The binder covered a patch of its target, a RidA family protein from Actinomycetes, made up of the alanine-rich end of a helix, the loop that follows it and the neighbouring N-terminal strand. The binder was a nanobody (VHH), numbered here sequentially rather than by an antibody scheme. All structures were predicted, and each outcome came from comparing computed interfaces, not from measurement.

Target sequence: MSQGVRSGPWLFTSGQGPLDPATGEMPADFGAQARQALTNVEAVVAAAGGDRRSITRCTCYLADRTHFAEFNRVYREFFTDCSPLPARTTVVVRPVREGVLVEVDAVAALG

Starting binder: QVQLVESGGGLVQPGGSLRLSCAASGFTLSGYISYWVRQPPGKGLEWVSGINPNRKITIYADSVEGRFTIIRDNDKKMVYLQMTSLKTEDTAVYYCAKGKKGTGRSGIDYEGQGTQVTVSS

Structure prediction before any mutation:
Amino acid sequence: MSQGVRSGPWLFTSGQGPLDPATGEMPADFGAQARQALTNVEAVVAAAGGDRRSITRCTCYLADRTHFAEFNRVYREFFTDCSPLPARTTVVVRPVREGVLVEVDAVAALG
Amino acid sequence: QVQLVESGGGLVQPGGSLRLSCAASGFTLSGYISYWVRQPPGKGLEWVSGINPNRKITIYADSVEGRFTIIRDNDKKMVYLQMTSLKTEDTAVYYCAKGKKGTGRSGIDYEGQGTQVTVSS
């Protein structure tokens, strides 16, 4: 299964959960999970030659709506130097893997 | 000083195979994303493939997907590009490159002289 697929100038990432790819571990804290998921998206984009400024759309999947305010803070911090911010959809879901509180996929424009 | 030295290019017929090598020195290869880019005759640079430091993420340009494989050996400080089913449009100078620390320019530093691949019948 591909972590990302490039079609012309566009990169489409698979859903990125909060698992640290180096250690295989997942933080319990929601904020740490959100930062890890966004960092994992960034790693896919970087492998394709882009960076976080290349990201034009994020789809964000939260396990519980009570996390929405904290997700927004983490998301804005992650994209602090990016303008415009990616287009975004955020929904509440039941993630497939136990313990996962957040997942993100993205579309990046790579030229 | 940072050096990336490409080798393994040559003349090959359509449908043939080549393996390009990139020897890295002057930096810790395992800390950087590695890329292959190419410059076809009379054209600008095109990104071909990237591989992240832990080798779990590989991405390819559409034109080479399914035909090229990027490989990383951190212990030997080598990056490879295995090319199969070569086409005349793959003719180019191929460069090994590394990521840069997020300057906003595609994240790619070009360091070497490149290696010529010519696909011709």
């Amino acid at each position: 299964m591909s972590q990302g697929v490039r079609s012309g100038p566009w990169l489409f990432t698979s859903g990125q959960g909060p698992l640290d790819p180096a250690t295989g571990e997942m933080p319990a804290d929601f904020g740490a999970q959100a930062r890890q998921a966004l960092t994992n998206v960034e790693a896919v984009v970087a492998a394709a030659g882009g960076d976080r400024r290349s990201i034009t759309r994020c789809t964000c999947y939260l396990a519980d709506r009570t996390h929405f305010a904290e997700f927004n803070r983490v998301y804005r911090e992650f994209f602090t130097d990016c303008s415009p911010l990616p287009a975004r959809t955020t929904v509440v879901v039941r993630p497939v893997r136990e313990g996962v509180l957040v997942e993100v996929d993205a579309v990046a424009a790579l030229g | 000083q940072v050096q990336l030295v490409e080798s393994g290019g040559g003349l090959v017929q359509p449908g043939g195979s080549l393996r390009l090598s990139c020897a890295a020195s002057g930096f810790t290869l395992s800390g950087y994303i590695s890329y292959w880019v190419r410059q076809p005759p009379g054209k600008g640079l095109e990104w071909v493939s990237g591989i992240n430091p832990n080798r779990k993420i590989t991405i390819y340009a559409d034109s080479v997907e399914g035909r090229f494989t990027i490989i990383r050996d951190n212990d030997k400080k080598m990056v490879y590009l295995q090319m199969t089913s070569l086409k005349t449009e793959d003719t180019a100078v191929y460069y090994c490159a590394k990521g840069k620390k997020g300057t906003g320019r595609s994240g790619i530093d070009y360091e070497g002289q490149g290696t010529q691949v010519t696909v011709s019948s």

At the start, binder Ile33, Ile57 and Ile59 lay against the target helix between Ala43 and Ala48, and binder Trp47 rested on target Arg6 and Ala48. Binder Tyr35, Lys56 and Asp62 hydrogen-bonded to the backbone of target Ala46, Pro21 and Gly8, respectively. Each variant was made from, and compared with, the best design so far, called the incumbent.

## Variant 1: positions 104 and 106

With p.Gly104Val + p.Ser106Gly, both in the third binding loop (CDR3), the binder was predicted to bind more tightly. Gly104 had only grazed target Asp51, whereas Val104 lay against target Glu42 and Ala43. Ser106 had lacked a steady contact, whereas Gly106 made a backbone-to-backbone hydrogen bond with target Gly50, perhaps helped by glycine's flexibility. Either replacement could have been responsible, and both were carried forward.

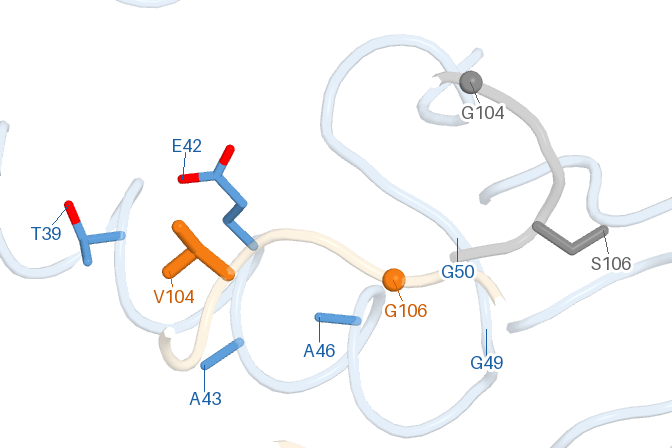
Replacements p.Gly104Val + p.Ser106Gly near target Glu42, Ala43 and Gly50, with the old binder laid onto the new pose, old side chains gray, new ones orange and target residues blue. The close-ups each come from a single predicted structure, whose polar contacts are dashed; the description keeps to bonds found in a majority of the models.

## Variant 2: positions 52 and 106

In summary, p.Asn52Gln + p.Gly106Ile was a predicted setback. In CDR2, Gln52 gained a hydrogen bond to the backbone of target Ala43, where Asn52 had had no steady partner. Ile106 touched target Asp51 but lost the backbone bond to target Gly50, possibly the costlier side of the trade. The incumbent stayed.

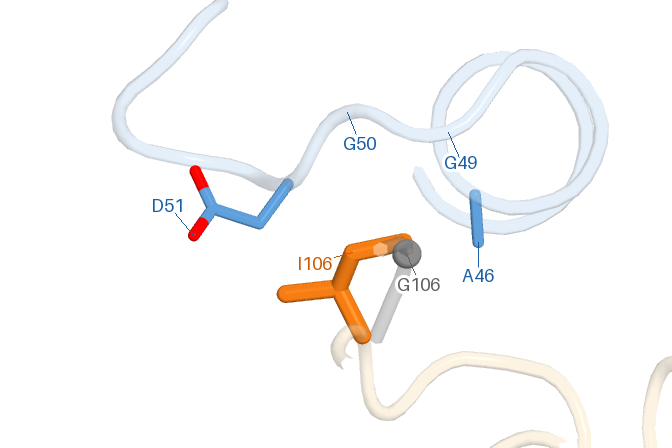
Replacement p.Gly106Ile beside target Gly49, Gly50 and Asp51.

## Variant 3: positions 57 and 107

My read on p.Ile57Tyr + p.Gly107Leu was a large loss in predicted affinity. The variant could not be placed reliably on the target and was dropped. Ile57 had fitted against target Gln3, Ala43, Val44 and Ala47, and Gly107 had shared a backbone hydrogen bond with target Gly49. Extra bulk may have crowded either site.

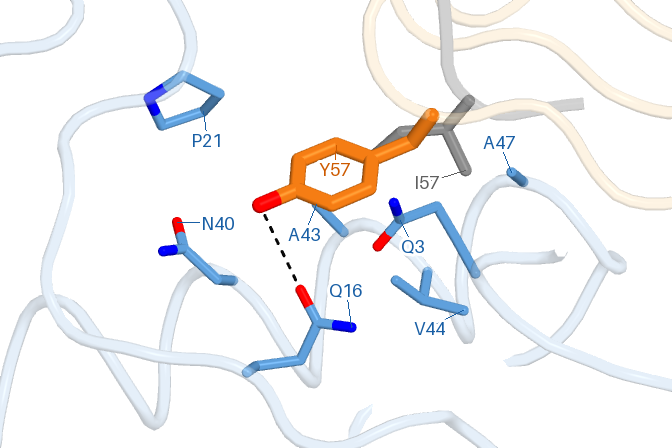
Replacement p.Ile57Tyr among target Gln3, Ala43, Val44 and Ala47.

## Variant 4: position 52

With p.Asn52Thr alone, the binder was expected to bind more loosely. Thr52 brushed target Ala43 and Ala47, while Asn52 had made no lasting contact, so the contacts did not explain the loss. Asparagine may have supported the shape of CDR2, and it was retained.

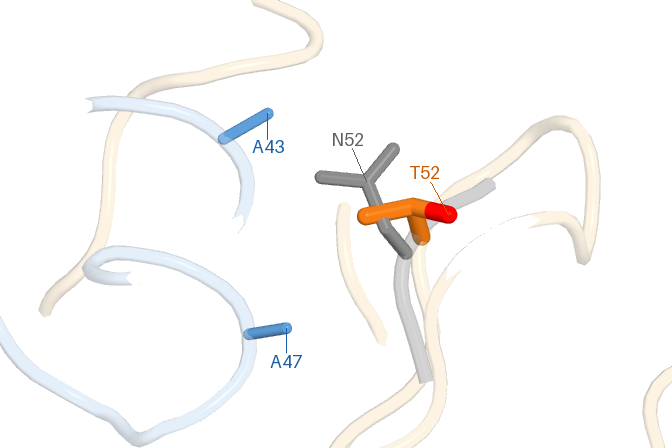
Replacement p.Asn52Thr near target Ala43 and Ala47.

## Variant 5: positions 52 and 103

The computed verdict on p.Asn52Thr + p.Thr103Val was a major setback. No dependable binding arrangement emerged, and the incumbent stood. Because Thr52 alone had cost less, Val103 appeared to add harm in this pairing. Thr103 had only skimmed target Ala43 and Ala46, so its contacts offered little explanation.

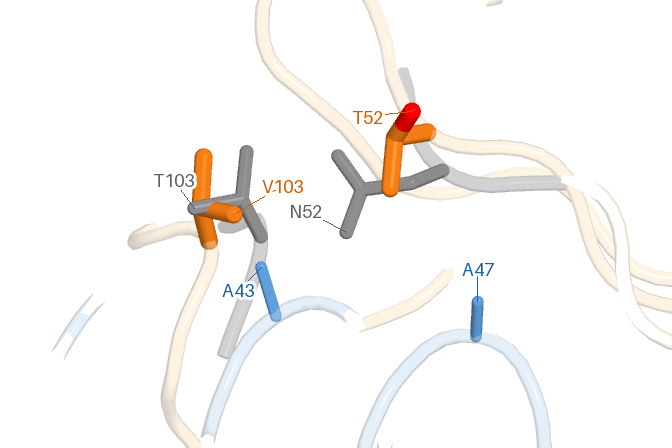
Replacements p.Asn52Thr + p.Thr103Val with target Ala43 and Ala47.

## Variant 6: positions 52 and 59

I read p.Asn52Ala + p.Ile59His as a steep drop in modelled affinity. The variant's position on the target became uncertain, and it was set aside. Ile59, in the strand after CDR2, had nestled against target Gly4, Ala47 and Ala48. A polar ring plausibly suited that nonpolar patch poorly, although removing Asn52 could also have contributed.

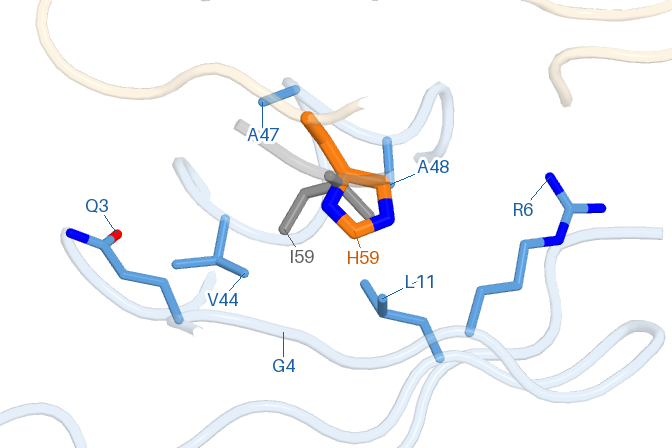
Replacement p.Ile59His among target Gly4, Val44, Ala47 and Ala48.

## Variant 7: positions 35 and 50

With p.Tyr35Arg + p.Gly50Gln, predicted binding was far looser. No trustworthy complex was obtained, and neither replacement was kept. Binder Tyr35 had bonded to the backbone of target Ala46 and leaned on target Gly49, while binder Gly50 had just reached target Ala47. Long polar side chains probably fitted badly so close to the helix.

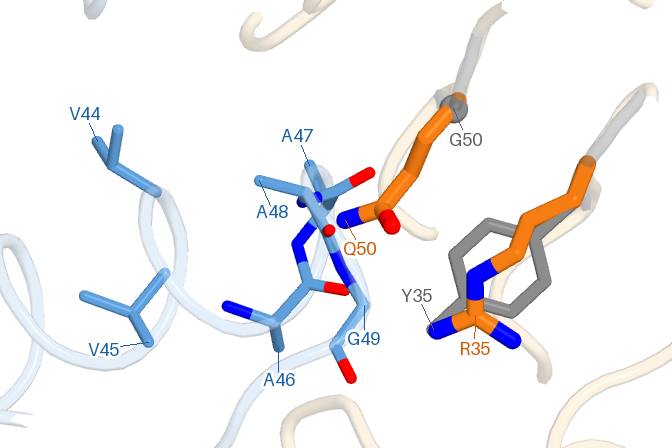
Replacements p.Tyr35Arg + p.Gly50Gln laid onto the earlier design's pose, near target Ala46, Ala47 and Gly49.

## Variant 8: positions 31 and 104

In summary, p.Gly31Asp + p.Val104Gly was a predicted improvement. Position 31, in CDR1, had no steady contact before or after. Restoring Gly104 exchanged valine's packing for glancing contact with target Glu42, Ala46 and Asp51.

Elsewhere, backbone hydrogen bonds formed between binder Lys56 and target Gln3 and between binder Tyr60 and target Arg6. Binder Ile59 reached target Val44, while binder Asp62 lost its bond to target Gly8. The gain may have come from this resettling, though neither replacement could be credited alone. This variant became the incumbent.

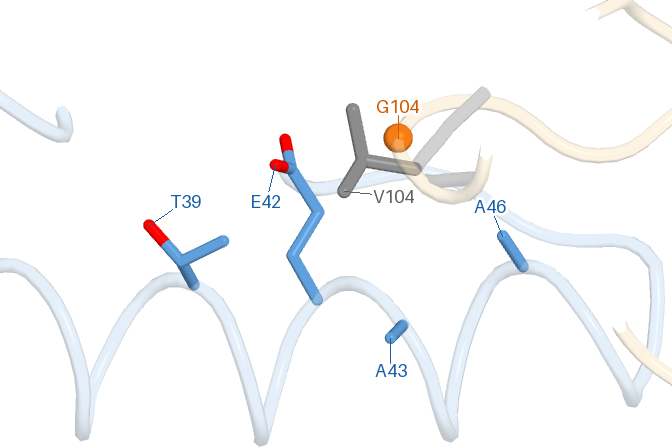
Replacement p.Val104Gly beside target Glu42, Ala43 and Ala46.

## Variant 9: position 50

My read on p.Gly50Lys was a large loss in expected affinity. The binder no longer had a well-defined position on the target, and glycine was kept. This lone replacement suggested that binder Gly50, despite its faint contact with target Ala47, mattered by leaving room for the helix.

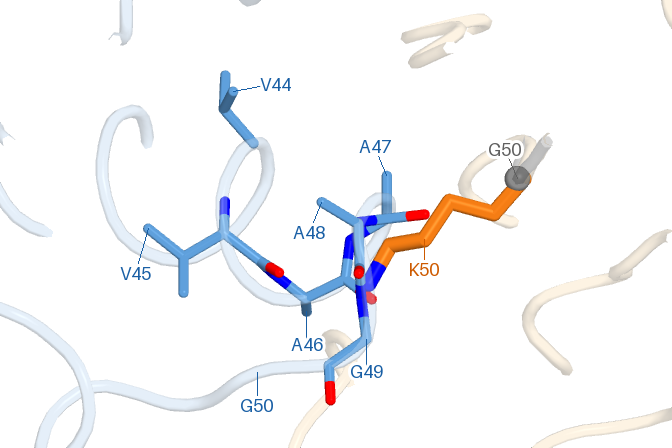
Replacement p.Gly50Lys laid onto the earlier design's pose, near target Ala46, Ala47 and Ala48.

## Variant 10: positions 50 and 105

With p.Gly50Glu + p.Arg105Tyr, the binder was predicted to hold the target far more loosely. It could not be positioned with confidence and was discarded. Arg105 had lightly touched target Ala46, Gly50 and Asp51, so losing its positive charge near the aspartate may have hurt. Crowding at binder position 50 could equally have been enough.

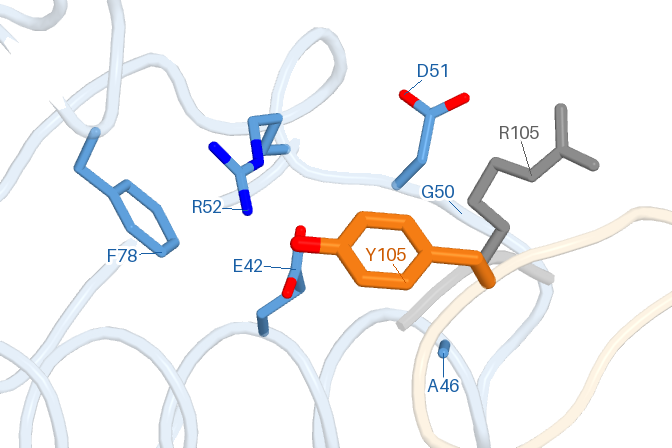
Replacement p.Arg105Tyr laid onto the earlier design's pose, near target Ala46, Gly50 and Asp51.

## Variant 11: positions 57 and 105

The modelled verdict on p.Ile57Phe + p.Arg105Glu was a severe setback. Phe57 kept isoleucine's contacts with target Gln3, Ala43 and Val44 and added Pro21 and Asn40, but Glu105 put a negative charge close to target Asp51. Binder Lys56, Tyr60 and Asp62 lost hydrogen bonds to target Gln3, Arg6 and Ser7, respectively. Repulsion, wedging by the ring or both may have outweighed the extra packing. The incumbent stayed.

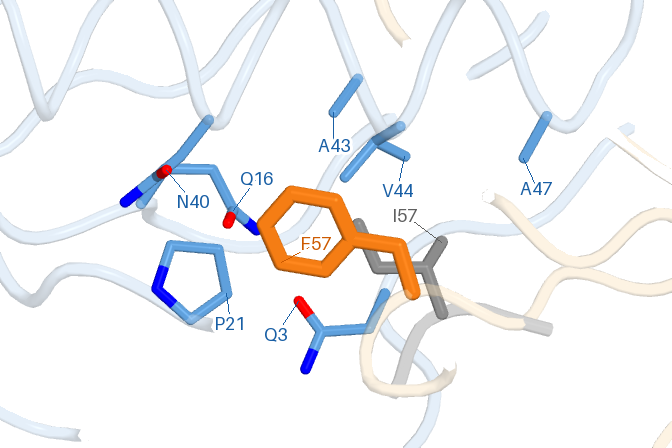
Replacement p.Ile57Phe among target Gln3, Pro21, Asn40, Ala43 and Val44.

## Variant 12: positions 35 and 106

I read p.Tyr35Arg + p.Gly106Ala as a large loss in computed affinity. The variant yielded no reliable complex and was dropped. Tyr35 had bonded to the backbone of target Ala46 while covering Ala47 and Gly49, and Gly106 had bonded to target Gly50. Both held the end of the helix or its adjoining loop, so disturbing either might have been responsible.

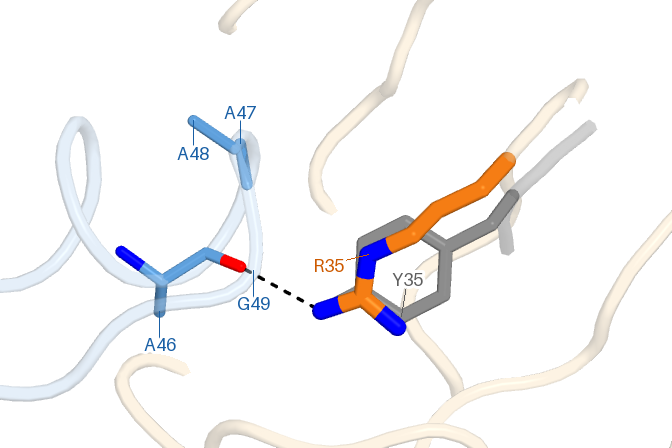
Replacement p.Tyr35Arg beside target Ala46, Ala47, Ala48 and Gly49.

## Variant 13: positions 57 and 103

With p.Ile57Val + p.Thr103Val, binding was predicted to be looser. Val57 still met target Gln3, Ala43 and Val44, and Val103 grazed the helix as threonine had. However, the backbone bonds linking binder Lys56 and Tyr60 to target Gln3 and Arg6 disappeared, suggesting that even conservative replacements could unsettle contacts elsewhere. Neither was kept.

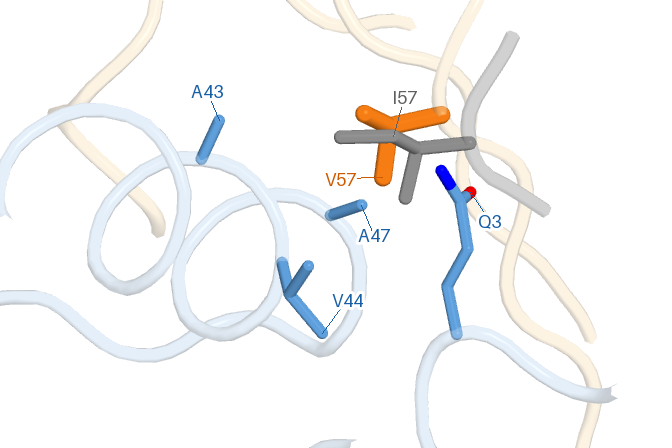
Replacement p.Ile57Val with target Gln3, Ala43, Val44 and Ala47.

## Variant 14: position 50

In summary, p.Gly50Met was a major predicted setback. Met50 pressed against target Ala47, which glycine had hardly reached, but the binder shifted. Its Ile33 left target Ala46, and its Tyr35 lost both the bond to that residue and the contact with target Gly49. Since nonpolar methionine and charged lysine both fared badly, size was the likely problem. Glycine stayed.

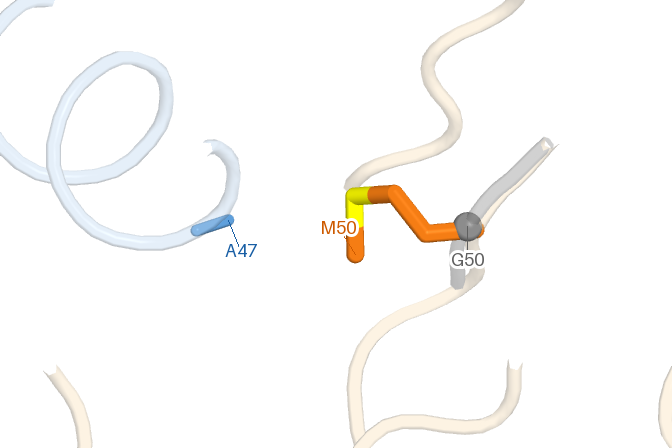
Replacement p.Gly50Met near target Ala47, with the old binder laid onto the new pose.

## Variant 15: position 55

My read on p.Arg55Gly was a large gain in predicted affinity. Neither arginine nor glycine at this CDR2 position touched the target consistently, so direct contacts did not account for the result. Glycine tolerates backbone angles that strain other residues and may have eased the loop's turn. The replacement was carried forward.

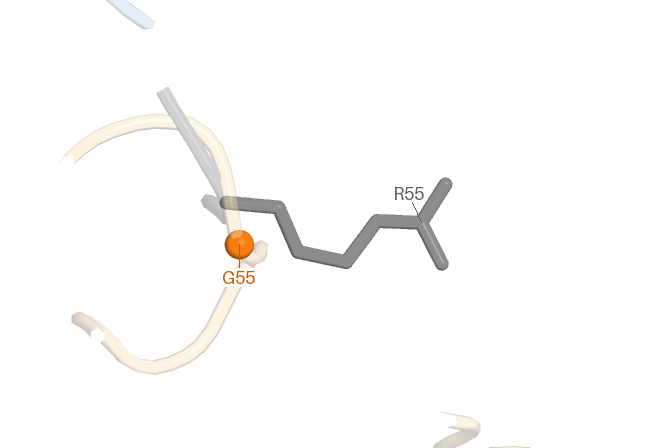
Replacement p.Arg55Gly, with no target residue close enough to be drawn.

## Variant 16: position 57

With p.Ile57Gln, the binder was expected to bind much more loosely. Gln57 touched target Gln3 and Pro21 but gave up Ala43 and Val44. Binder Asn52 gained a bond to the backbone of target Ala43, and binder Thr58 rearranged its bonding to target Gln3, while binder Lys56 and Glu65 lost bonds to target Gln3 and Ser2. New polar contacts apparently could not replace hydrophobic contact with the helix, and the incumbent stood.

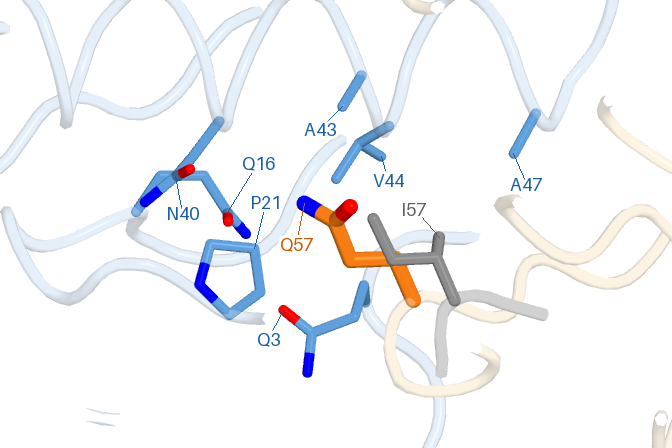
Replacement p.Ile57Gln among target Gln3, Pro21, Ala43 and Val44.

## Variant 17: positions 33 and 106

The computed verdict on p.Ile33Leu + p.Gly106Pro was a large setback. Leu33 kept contact with target Ala46 and added Ala47. Pro106 rested against target Gly50 and Asp51 without glycine's backbone hydrogen bond. Proline's rigid ring and lack of an amide hydrogen made it a plausible cause, though leucine's effect was not separated. Neither was kept.

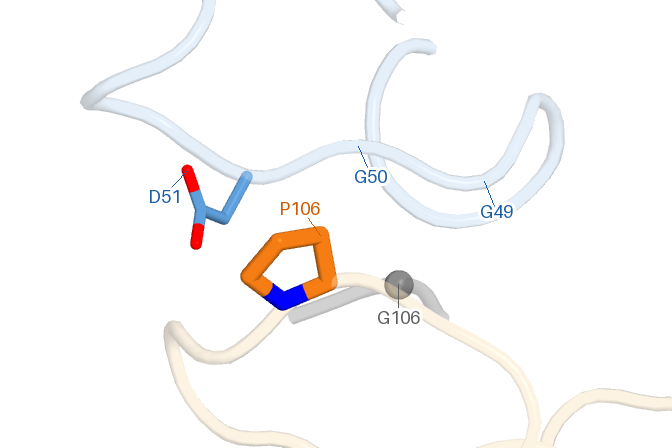
Replacement p.Gly106Pro near target Gly49, Gly50 and Asp51, with the old binder laid onto the new pose.

## The best design and the target's preferences

Variant 15 ranked highest, with predicted binding far better than that of the start. It carried p.Gly31Asp + p.Arg55Gly + p.Ser106Gly, position 104 having returned to glycine.

Final binder: QVQLVESGGGLVQPGGSLRLSCAASGFTLSDYISYWVRQPPGKGLEWVSGINPNGKITIYADSVEGRFTIIRDNDKKMVYLQMTSLKTEDTAVYYCAKGKKGTGRGGIDYEGQGTQVTVSS

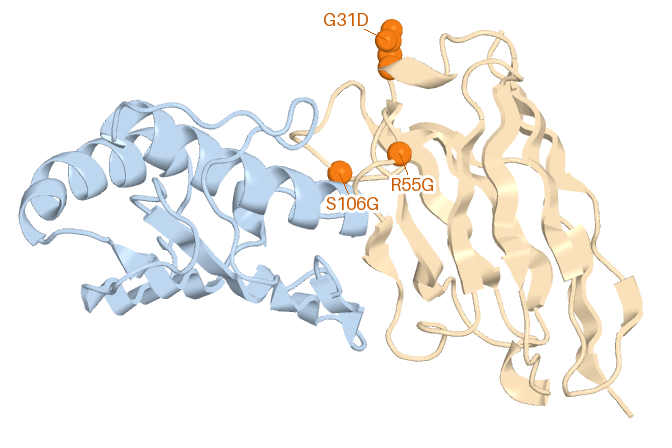
The whole final complex, with the target pale blue, the binder pale orange and side chains that differ from the start as orange spheres.

The predictions favored a close-fitting, largely nonpolar face against the target's alanine-rich helix, supplied by binder Ile33, Tyr35, Trp47, Ile57 and Ile59. Isoleucine suited position 57 best among the residues tried, although only glutamine was tested alone. Variants that put arginine at 35 or histidine at 59 fared badly, always alongside another replacement.

Around that core, the favored design relied on hydrogen bonds, many through the backbone. Binder Lys56, Thr58, Tyr60, Asp62 and Glu65 held the target's N-terminal segment, while binder Gly106 bonded to target Gly50 and binder Arg105 lay against target Asp51. The predictions also preferred glycine at binder positions 50 and 55 and asparagine at 52, despite their having little or no target contact.

They argued most clearly against bulk at binder position 50 and a polar side chain at 57. Less certainly, because those replacements came in pairs, they also argued against replacing Gly106 or placing a negative charge beside target Asp51.